Designing a nanobody against an IrrE N-terminal-like domain from Spirosoma

The target is an IrrE N-terminal-like domain-containing protein from the bacterium Spirosoma, and the sequence used here may be one domain of it. Its HECGH segment matches the HExxH motif typical of zinc metallopeptidases.

Target sequence: MVPELQGTPASVDPLTGTMLVSAQWWNSASFDERLFVLLHECGHLEAQGGEFEADRWALDTYAQKGYSLKGAVLAFTHIMPFTTTEQYQRGTALLRQALQLQHSPTGSNR

The binder is a nanobody, a single antibody domain that contacts its target mainly through three loops, CDR1, CDR2 and CDR3. Its residues are numbered sequentially along the chain, not by an antibody scheme.

Starting nanobody: QVQLQESGGGLVQAGGSLRLSCAASGSTSIFFNMGWYRQAPGKLRELVAAIFISGGAYYADSVKGRFTISRDNAKNTVYLQMNSLKAEDTAVYYCNALDLETLSEPEYWGQGTQVTVSS

A model of the two together, with the target as the first chain:
């Protein structure tokens, strides 16, 4: 079992597009926690693939819309318990993607 | 410039304990995580444990229940308490920190400290 949001604040049914969000979690969540979680679930609908692809889609959307990449990465650390290898790998992949996106739209020449 | 300095390595008998320390200097940065990797001769470097900015801690399966990672924010230091050591734990242990603040150089490494577990 490799749940990206096991015990989760949100989920989406990929067949119907219906999204469920815990009201208790939502009321205590930060802006970036709410946004990243929602975009991650949208990523399941938009991108084929598992948890890494949904994370990638969410952070790509963050960059496209001009939201704070650091904010997304910080939010991820509060959402994830990091008790599994996959969760660790998702965190480091997300940070690496944020670095690439910060330099990619206009600063691809490092 | 961030510098990571490991200490606490050495020779210990199987079943014994060691506590590694890694002090970060030259930084006011918030690290995404800090942690420990190890590399035995002829093997790839492997993640041992990491502690994240949120306080969450990850452990490789091979060390769960025996190793504990912790952080002292006042000293900007991360610790690895290693109990019930086995010969298989013999390796050079490296401290690692991933920097969130700059996003340009997010990864720092210490020089490593040798841990040798005798049977």
């Amino acid at each position: 079992m490799v749940p990206e949001l096991q015990g989760t604040p949100a989920s989406v049914d990929p067949l119907t597009g219906t999204m469920l969000v815990s009201a208790q979690w939502w009321n205590s969540a930060s802006f970036d926690e709410r946004l990243f979680v929602l975009l991650h679930e949208c990523g399941h609908l938009e991108a084929q693939g598992g948890e890494f692809e949904a994370d990638r889609w969410a952070l790509d959307t963050y960059a496209q819309k001009g939201y704070s990449l650091k904010g997304a990465v910080l939010a991820f650390t509060h959402i994830m318990p990091f008790t599994t290898t996959e969760q660790y790998q998702r965190g480091t992949a997300l940070l690496r993607q944020a670095l690439q996106l910060q330099h990619s739209p206009t600063g691809s020449n490092r | 410039q961030v510098q990571l300095q490991e200490s606490g390595g050495g020779l210990v008998q199987a079943g014994g304990s060691l506590r590694l320390s890694c002090a970060a200097s030259g930084s006011t940065s918030i690290f995404f995580n800090m942690g420990w990797y190890r590399q035995a001769p002829g093997k790839l470097r492997e993640l041992v444990a990491a502690i994240f900015i949120s306080g969450g801690a990850y452990y490789a399966d091979s060390v769960k229940g025996r190793f504990t990672i912790s952080r002292d924010n006042a000293k900007n230091t991360v610790y690895l308490q290693m109990n019930s050591l086995k010969a298989e734990d013999t390796a050079v242990y490296y401290c690692n920190a991933l920097d969130l603040e700059t996003l340009s150089e997010p990864e720092y490494w210490g020089q490593g400290t040798q841990v040798t577990v005798s049977s």

Everything below, structures and outcomes alike, is computed; nothing has been measured in an assay.

The site lies mostly on target helices. One stretch supplies L69, K70, V73, L74, T77 and H78; another runs from T85 through Y88, G91, T92, L95, R96, A98 and L99 to Q102 and H103. Loop residues P81, F82 and T84 complete it. The surface is largely nonpolar, with positive charge at K70 and R96.

In the starting model, the binder's F32 in CDR1 packs against V73, T77, G91 and L95 of the target. From CDR2, F52 meets F82 and Y88, I53 meets L74 and T77, the S54 side chain hydrogen-bonds to the backbone of T77, and Y58 packs around T84, T85 and Y88 while hydrogen-bonding to T85. CDR3 adds L98 on L95, L100 on V73 and L74, L103 on K70, L99 and Q102, and E101, which pairs with K70. Framework residues Y37 and L47 both reach Y88.

1. The first mutant, Y58D/L100M, is predicted to bind much worse than the best design so far, which remains the starting nanobody. Y58 packs on T84, T85 and Y88 and hydrogen-bonds to T85, while L100 packs on V73 and L74. With both mutations the model no longer places the binder reliably, so the new contacts cannot be read. Aspartate lacks tyrosine's aromatic ring, which may matter beside Y88, but the two mutations are not separated here.

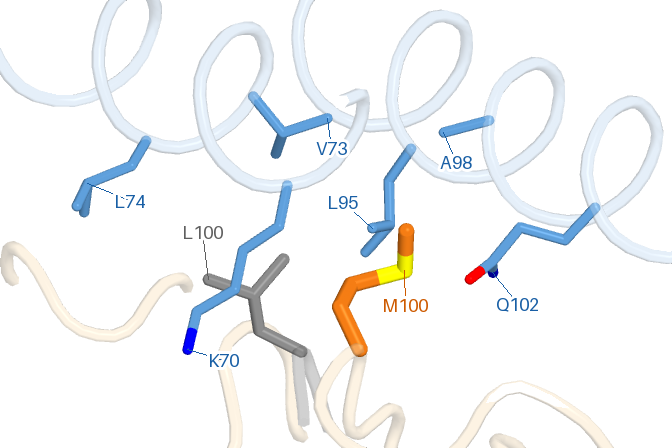
Close-up of L100M, with the old side chain in gray, the new one in orange and target residues K70, V73, L74, L95, A98 and Q102 in blue. These views use one predicted model apiece and draw its polar contacts as dashes; the text counts only contacts that most of the models share.

2. The mutation E101D has a positive predicted effect, and this mutant becomes the best design so far. In CDR3, E101 forms both a salt bridge and a backbone hydrogen bond with the target's K70. D101 keeps the backbone hydrogen bond, but the salt bridge is absent from the new model. Aspartate carries the same negative charge on a shorter side chain, so it still suits a site near a lysine. The listed contacts do not explain the gain.

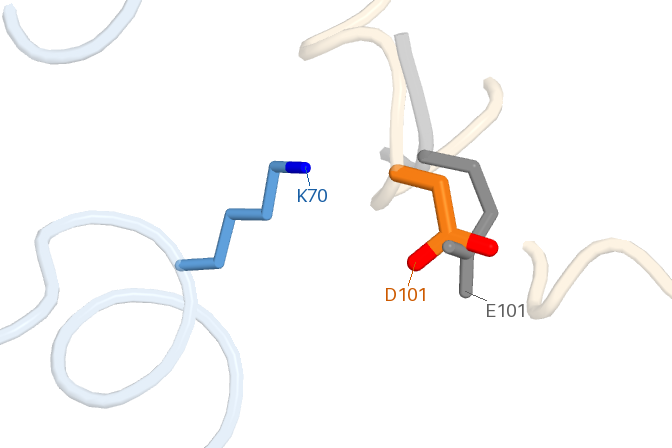
Close-up of E101D beside target residue K70.

3. With F32M, predicted affinity falls, and the E101D design stays the best so far. F32 packs on V73, T77, G91 and L95; M32 keeps V73 and L95, picks up L74, and loses T77 and G91. Nearby, F52 now reaches T77 and G91, and L100 trades L74 for L95, while L103 gives up L99 and Q102. Methionine is nonpolar but not aromatic, and losing the ring's flat surface probably costs more than these rearrangements return.

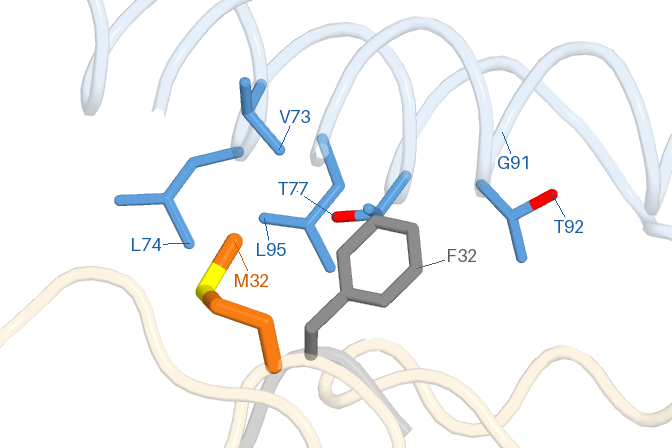
Close-up of F32M with target residues V73, L74, T77, G91, T92 and L95.

4. The double mutant S54F/D101G is expected to have reduced affinity, so the best design so far is unchanged. The S54 side chain hydrogen-bonds to the backbone of T77; F54 packs on L74, T77 and H78 but has no such bond. At the other position, the backbone hydrogen bond from D101 to K70 disappears, and G101 makes only slight contact with L99. I53 also loses L74 and T77, and L103 loses L99. The lost hydrogen bonds may contribute, though the pair does not show which mutation matters more.

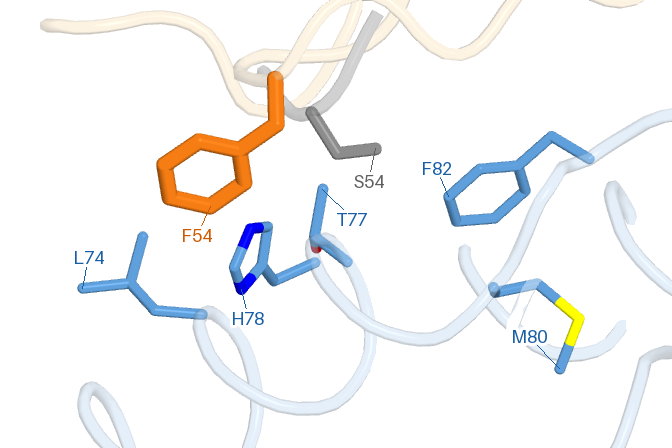
Close-up of S54F with target residues L74, T77, H78, M80 and F82.

5. For L98I, computed binding goes down sharply, and the mutant is set aside. L98 in CDR3 packs on the target's L95, and I98 does the same. The two side chains are equally nonpolar and contain the same atoms, differing only in where they branch. This position may therefore be sensitive to shape, but the contacts themselves do not account for so large a drop.

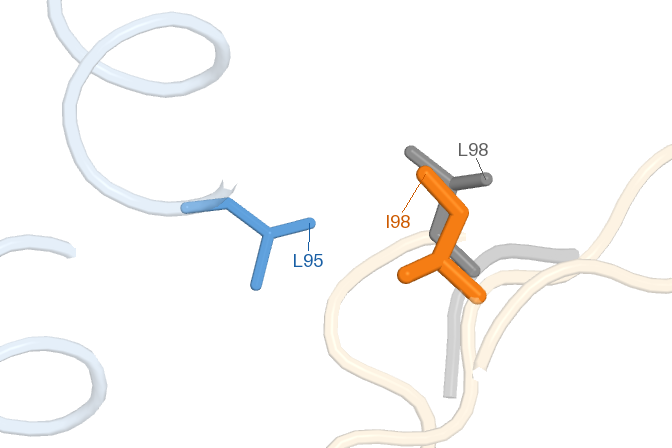
Close-up of L98I beside target residue L95.

6. The mutation F32I has a strongly negative predicted effect, leaving the best design so far in place. I32 still packs on V73, T77 and L95 and adds L74, losing only G91 from the old set. F52 gains T77 and G91, and L100 gains L95 but drops L74; I53 loses T77 and L103 loses L99. Isoleucine is nonpolar, as this surface seems to require, yet it is smaller than phenylalanine and has no ring, which may be why these contacts are not enough.

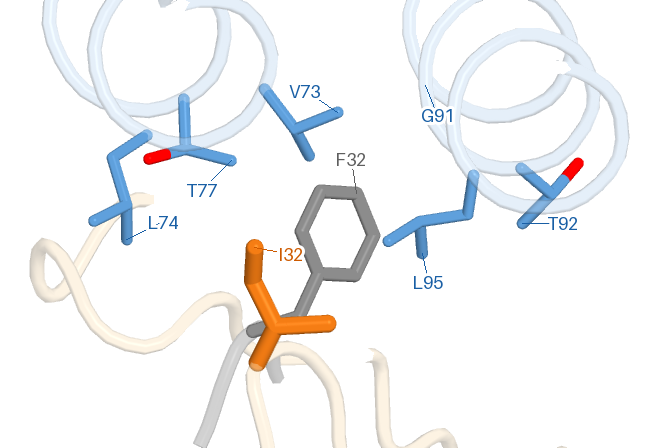
Close-up of F32I with target residues V73, L74, T77, G91, T92 and L95.

7. The double mutant F52Y/Y58L is predicted to bind far less well than the best design so far, which is kept. Before the change, F52 packs on F82 and Y88, while Y58 packs on T84, T85 and Y88 and hydrogen-bonds to T85. The modelled pose of the mutant is too uncertain to show what replaces these contacts. Leucine cannot make a side-chain hydrogen bond, and tyrosine brings a polar hydroxyl to position 52. Either could hurt, and the pair leaves the cause open.

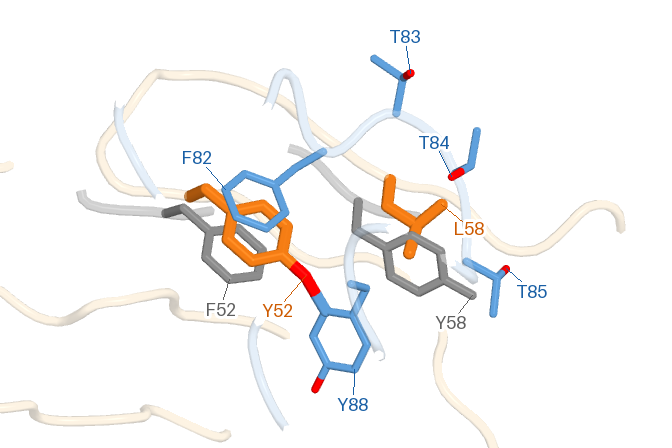
Close-up of F52Y and Y58L with target residues F82, T83, T84, T85 and Y88.

8. S104D is expected to reduce affinity, and the best design so far does not change. In CDR3, S104 packs on the target's L95. D104 leaves that residue and only brushes L99 and H103, while L103 loses its contact with L99. A likely reason is that a charged aspartate is poorly matched to nonpolar leucines, whereas the small, uncharged serine is tolerated.

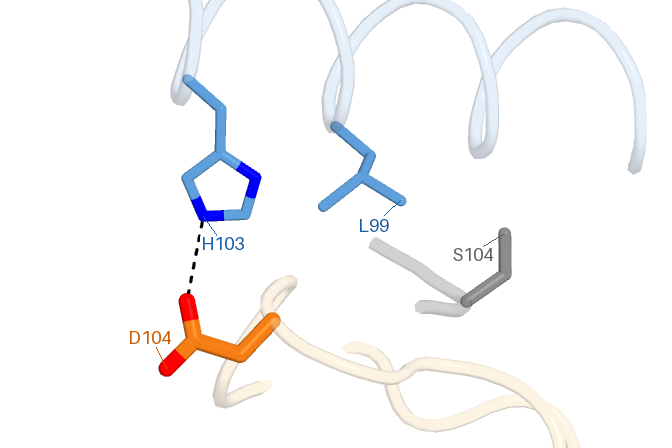
Close-up of S104D with target residues L99 and H103, the old binder being laid onto the new pose.

9. The single mutation F52L sends predicted affinity down by a large margin, so it is not carried forward. F52 sits in CDR2 against F82 and Y88, two aromatic residues of the target. The model gives no dependable placement for L52, so its contacts remain unknown. Leucine preserves the nonpolar character but not the aromatic ring, which suggests that the ring is valuable between these partners.

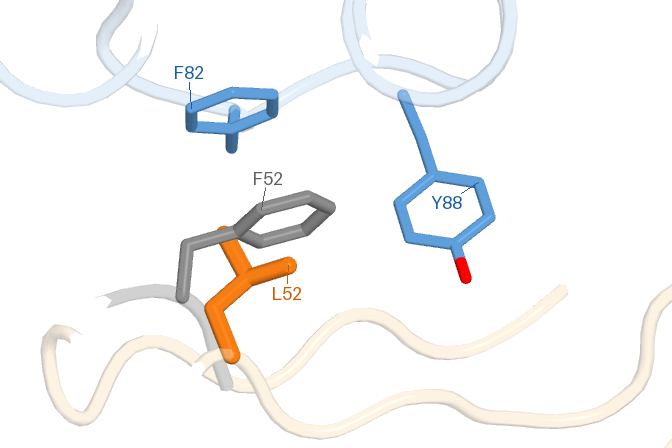
Close-up of F52L with target residues F82 and Y88.

10. F32T/L103T is predicted to bind much worse, and the best design so far stands. T32 retains only L95 from the phenylalanine's contacts with V73, T77, G91 and L95. L103 packs on L95, A98, L99 and Q102; T103 instead makes a backbone hydrogen bond to H103. L100 shifts from L74 toward L95 and L99, D101 packs on K70, and I53 loses T77. Threonine is smaller and more polar than either residue it replaces, a plausible reason for the loss, although the shares of the two mutations are unknown.

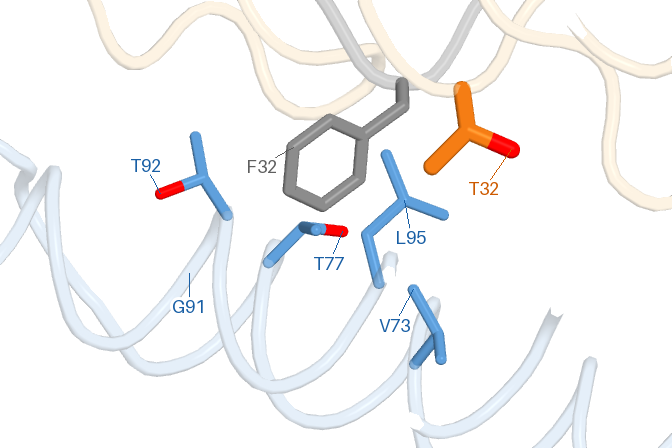
Close-up of F32T with target residues V73, T77, G91, T92 and L95.

11. The mutation G56E has a large negative predicted effect, and the earlier design is retained. G56 lies in CDR2, in light contact with the target's P81 and F82. Once glutamate is introduced, the predicted pose becomes unreliable. A long, charged side chain probably fits badly where glycine, with no side chain beyond a hydrogen, passes close to two nonpolar residues.

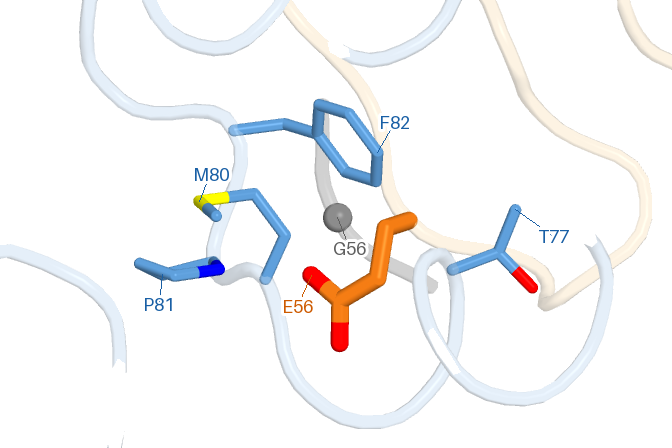
Close-up of G56E with target residues T77, M80, P81 and F82.

12. With F52I, computed binding drops steeply, and the best design so far remains E101D. Here the pose can be read: I52 still packs on F82 and Y88 and even adds T77. Elsewhere N33 gains a hydrogen bond to Y88 and E107 a salt bridge with R96, while L103 loses L99. The extra contacts do not rescue the prediction. As with F52L, the missing aromatic ring is the simplest explanation.

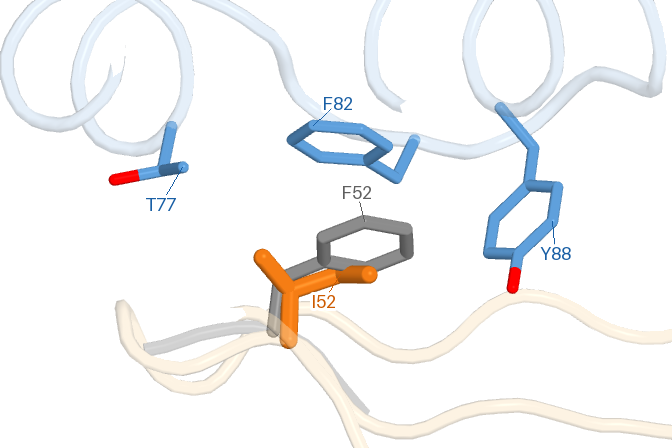
Close-up of F52I with target residues T77, F82 and Y88.

13. F32L is predicted to bind far worse than the best design so far and is dropped. The whole pose shifts, and L32 packs on K70, L74 and L95 instead of V73, T77, G91 and L95. F52 gains T77 and G91, and L100 gains L95 but loses V73; I53 loses T77 and Y58 loses T84. Leucine is nonpolar but smaller than phenylalanine and not aromatic, so it may be unable to hold the original arrangement.

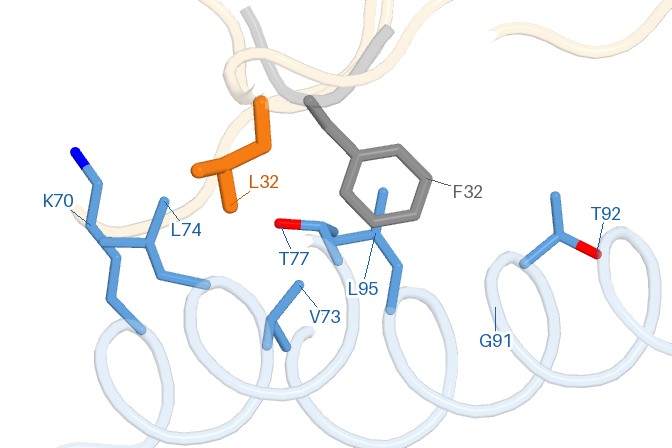
Close-up of F32L with target residues K70, V73, L74, T77, G91, T92 and L95.

14. The double mutant F52Y/D101G shows a severe fall in predicted affinity, and nothing is carried forward. F52 packs on F82 and Y88, and D101 makes a backbone hydrogen bond to K70. The mutant's pose is not modelled with confidence, so the fate of both contacts is unclear. Tyrosine keeps the ring but adds a polar group, while glycine removes the negative charge near K70. The result cannot be assigned to either change.

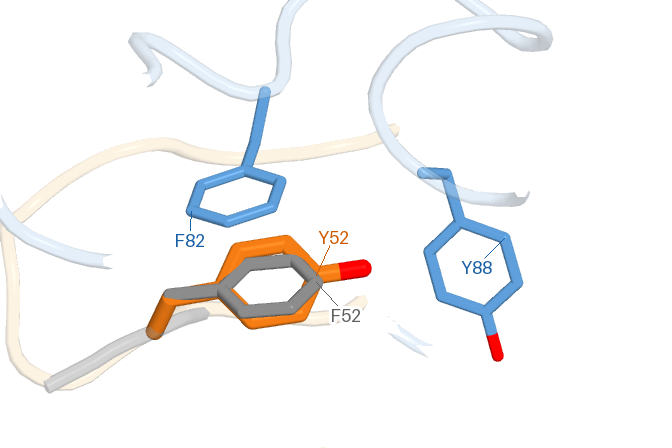
Close-up of F52Y with target residues F82 and Y88, the mutant being laid onto the earlier design's pose.

15. S54T/L98Y is expected to weaken binding greatly, so the best design so far holds its place. S54 hydrogen-bonds through its side chain to the backbone of T77 and packs on T77 and H78, while L98 packs on L95. Neither new side chain can be placed reliably. Tyrosine is much bulkier than leucine and may not fit against L95; threonine keeps serine's hydroxyl, so its part is harder to judge.

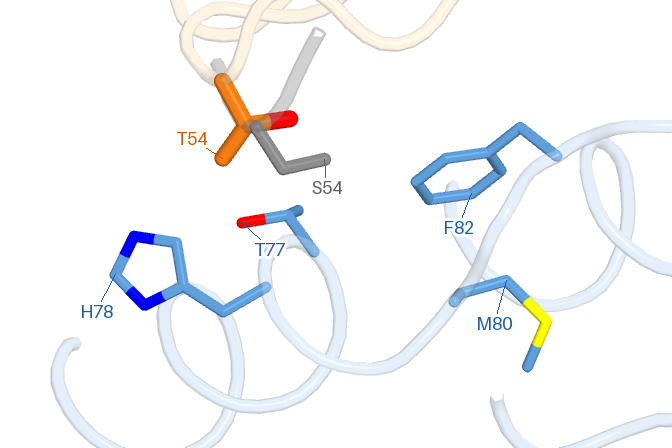
Close-up of S54T with target residues T77, H78, M80 and F82.

16. For G56R/Y58G, the predicted effect is strongly negative, and the mutant is discarded. G56 lightly touches P81 and F82; Y58 packs on T84, T85 and Y88 and hydrogen-bonds to T85. No trustworthy pose emerges for the pair. Glycine at 58 removes the entire tyrosine side chain, and arginine at 56 adds bulk and charge beside nonpolar residues. Both are plausible causes, but they are not tested apart.

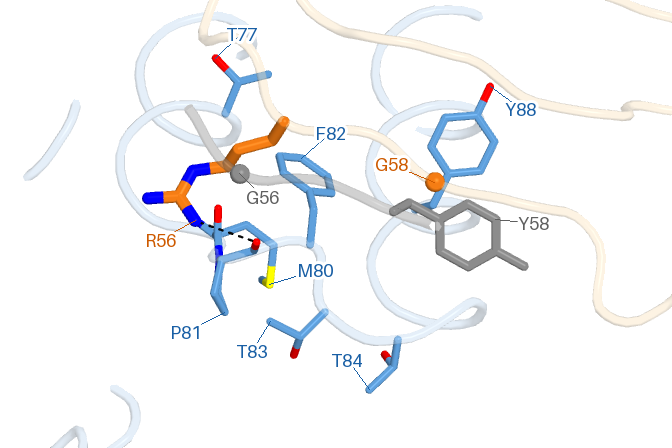
Close-up of G56R and Y58G with target residues T77, M80, P81, F82, T83, T84 and Y88.

17. A57S is predicted to bind worse, and the best design so far is still E101D. A57 grazes P81, F82 and T83 in the target, and S57 grazes the same three. Serine adds only a hydroxyl to alanine, perhaps a poor match for nonpolar P81 and F82, but the unchanged contacts do not explain the result.

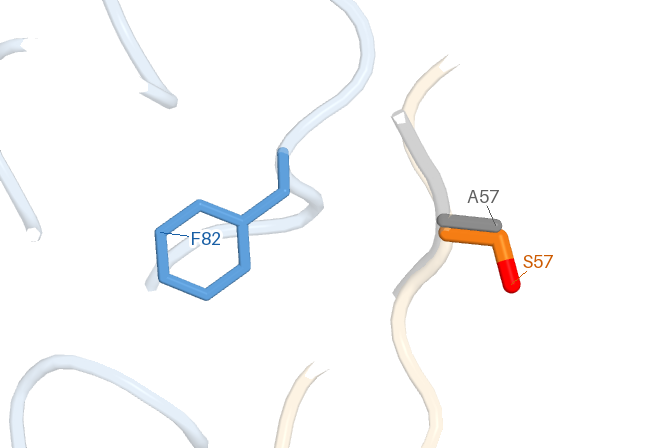
Close-up of A57S beside target residue F82.

18. The double mutant F32M/N33L is predicted to bind better, and it becomes the best design so far. M32 packs on V73, L74 and L95, exactly as in F32M alone. N33 only skims Y88, whereas L33 packs on L95. The other shifts also match those of F32M: F52 gains T77 and G91, L100 trades L74 for L95, and L103 loses L99 and Q102. Since F32M alone is predicted to be worse, N33L appears to make the difference in this setting, probably by setting a nonpolar side chain against a nonpolar leucine. N33L with F32 retained is not tested.

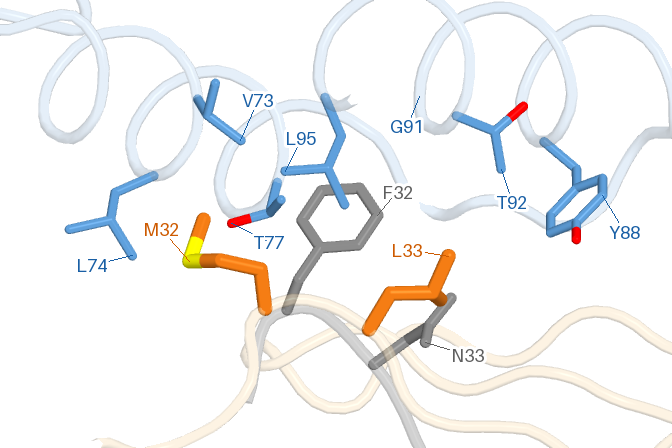
Close-up of F32M and N33L with target residues V73, L74, T77, Y88, G91, T92 and L95.

The overall best design therefore carries F32M, N33L and E101D, and its predicted binding is far better than that of the starting nanobody.

Final nanobody: QVQLQESGGGLVQAGGSLRLSCAASGSTSIFMLMGWYRQAPGKLRELVAAIFISGGAYYADSVKGRFTISRDNAKNTVYLQMNSLKAEDTAVYYCNALDLDTLSEPEYWGQGTQVTVSS

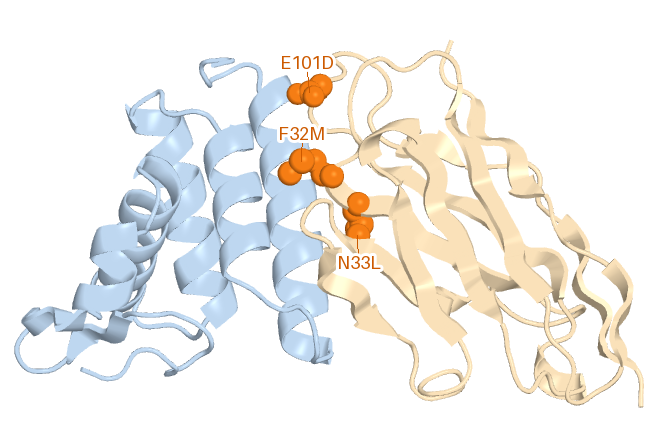
The whole final complex, with the target in pale blue, the binder in pale orange and the side chains that differ from the start, at F32M, N33L and E101D, as orange spheres.

What this target wants from a binder

The final model is confident, and it joins a broad nonpolar contact to a few polar ones. M32, L33, L98 and L100 all pack on the target's L95. F52 spans T77, F82, Y88 and G91, Y58 holds T84, T85 and Y88, D101 forms a salt bridge with K70, and E107 forms one with R96.

In CDR2, the predictions favor phenylalanine at 52: leucine and isoleucine each fare far worse alone, and tyrosine does so in two pairs. Tyrosine looks best at 58, although its replacements were tried only alongside other mutations. The same caution applies to serine at 54, whose side chain bonds to the backbone of T77. Near P81 and F82, it seems wise to keep glycine at 56 and alanine at 57, and to avoid charge and bulk at 56.

In CDR1, the predictions favor treating 32 and 33 together. Methionine at 32 is predicted to help only with leucine at 33; with N33 retained, every replacement of F32 does worse, though threonine came with a second change.

In CDR3, leucine at 98 is favored over isoleucine, and uncharged serine at 104 over aspartate. Aspartate at 101 is favored over glutamate, and a negative charge there suits K70; glycine appears only in losing pairs. L100 and L103 seem worth keeping as nonpolar contacts, but neither was changed alone.

Contacts are a guide, not a guarantee: L98I keeps its contact and F52I adds some, yet both are predicted to bind far worse.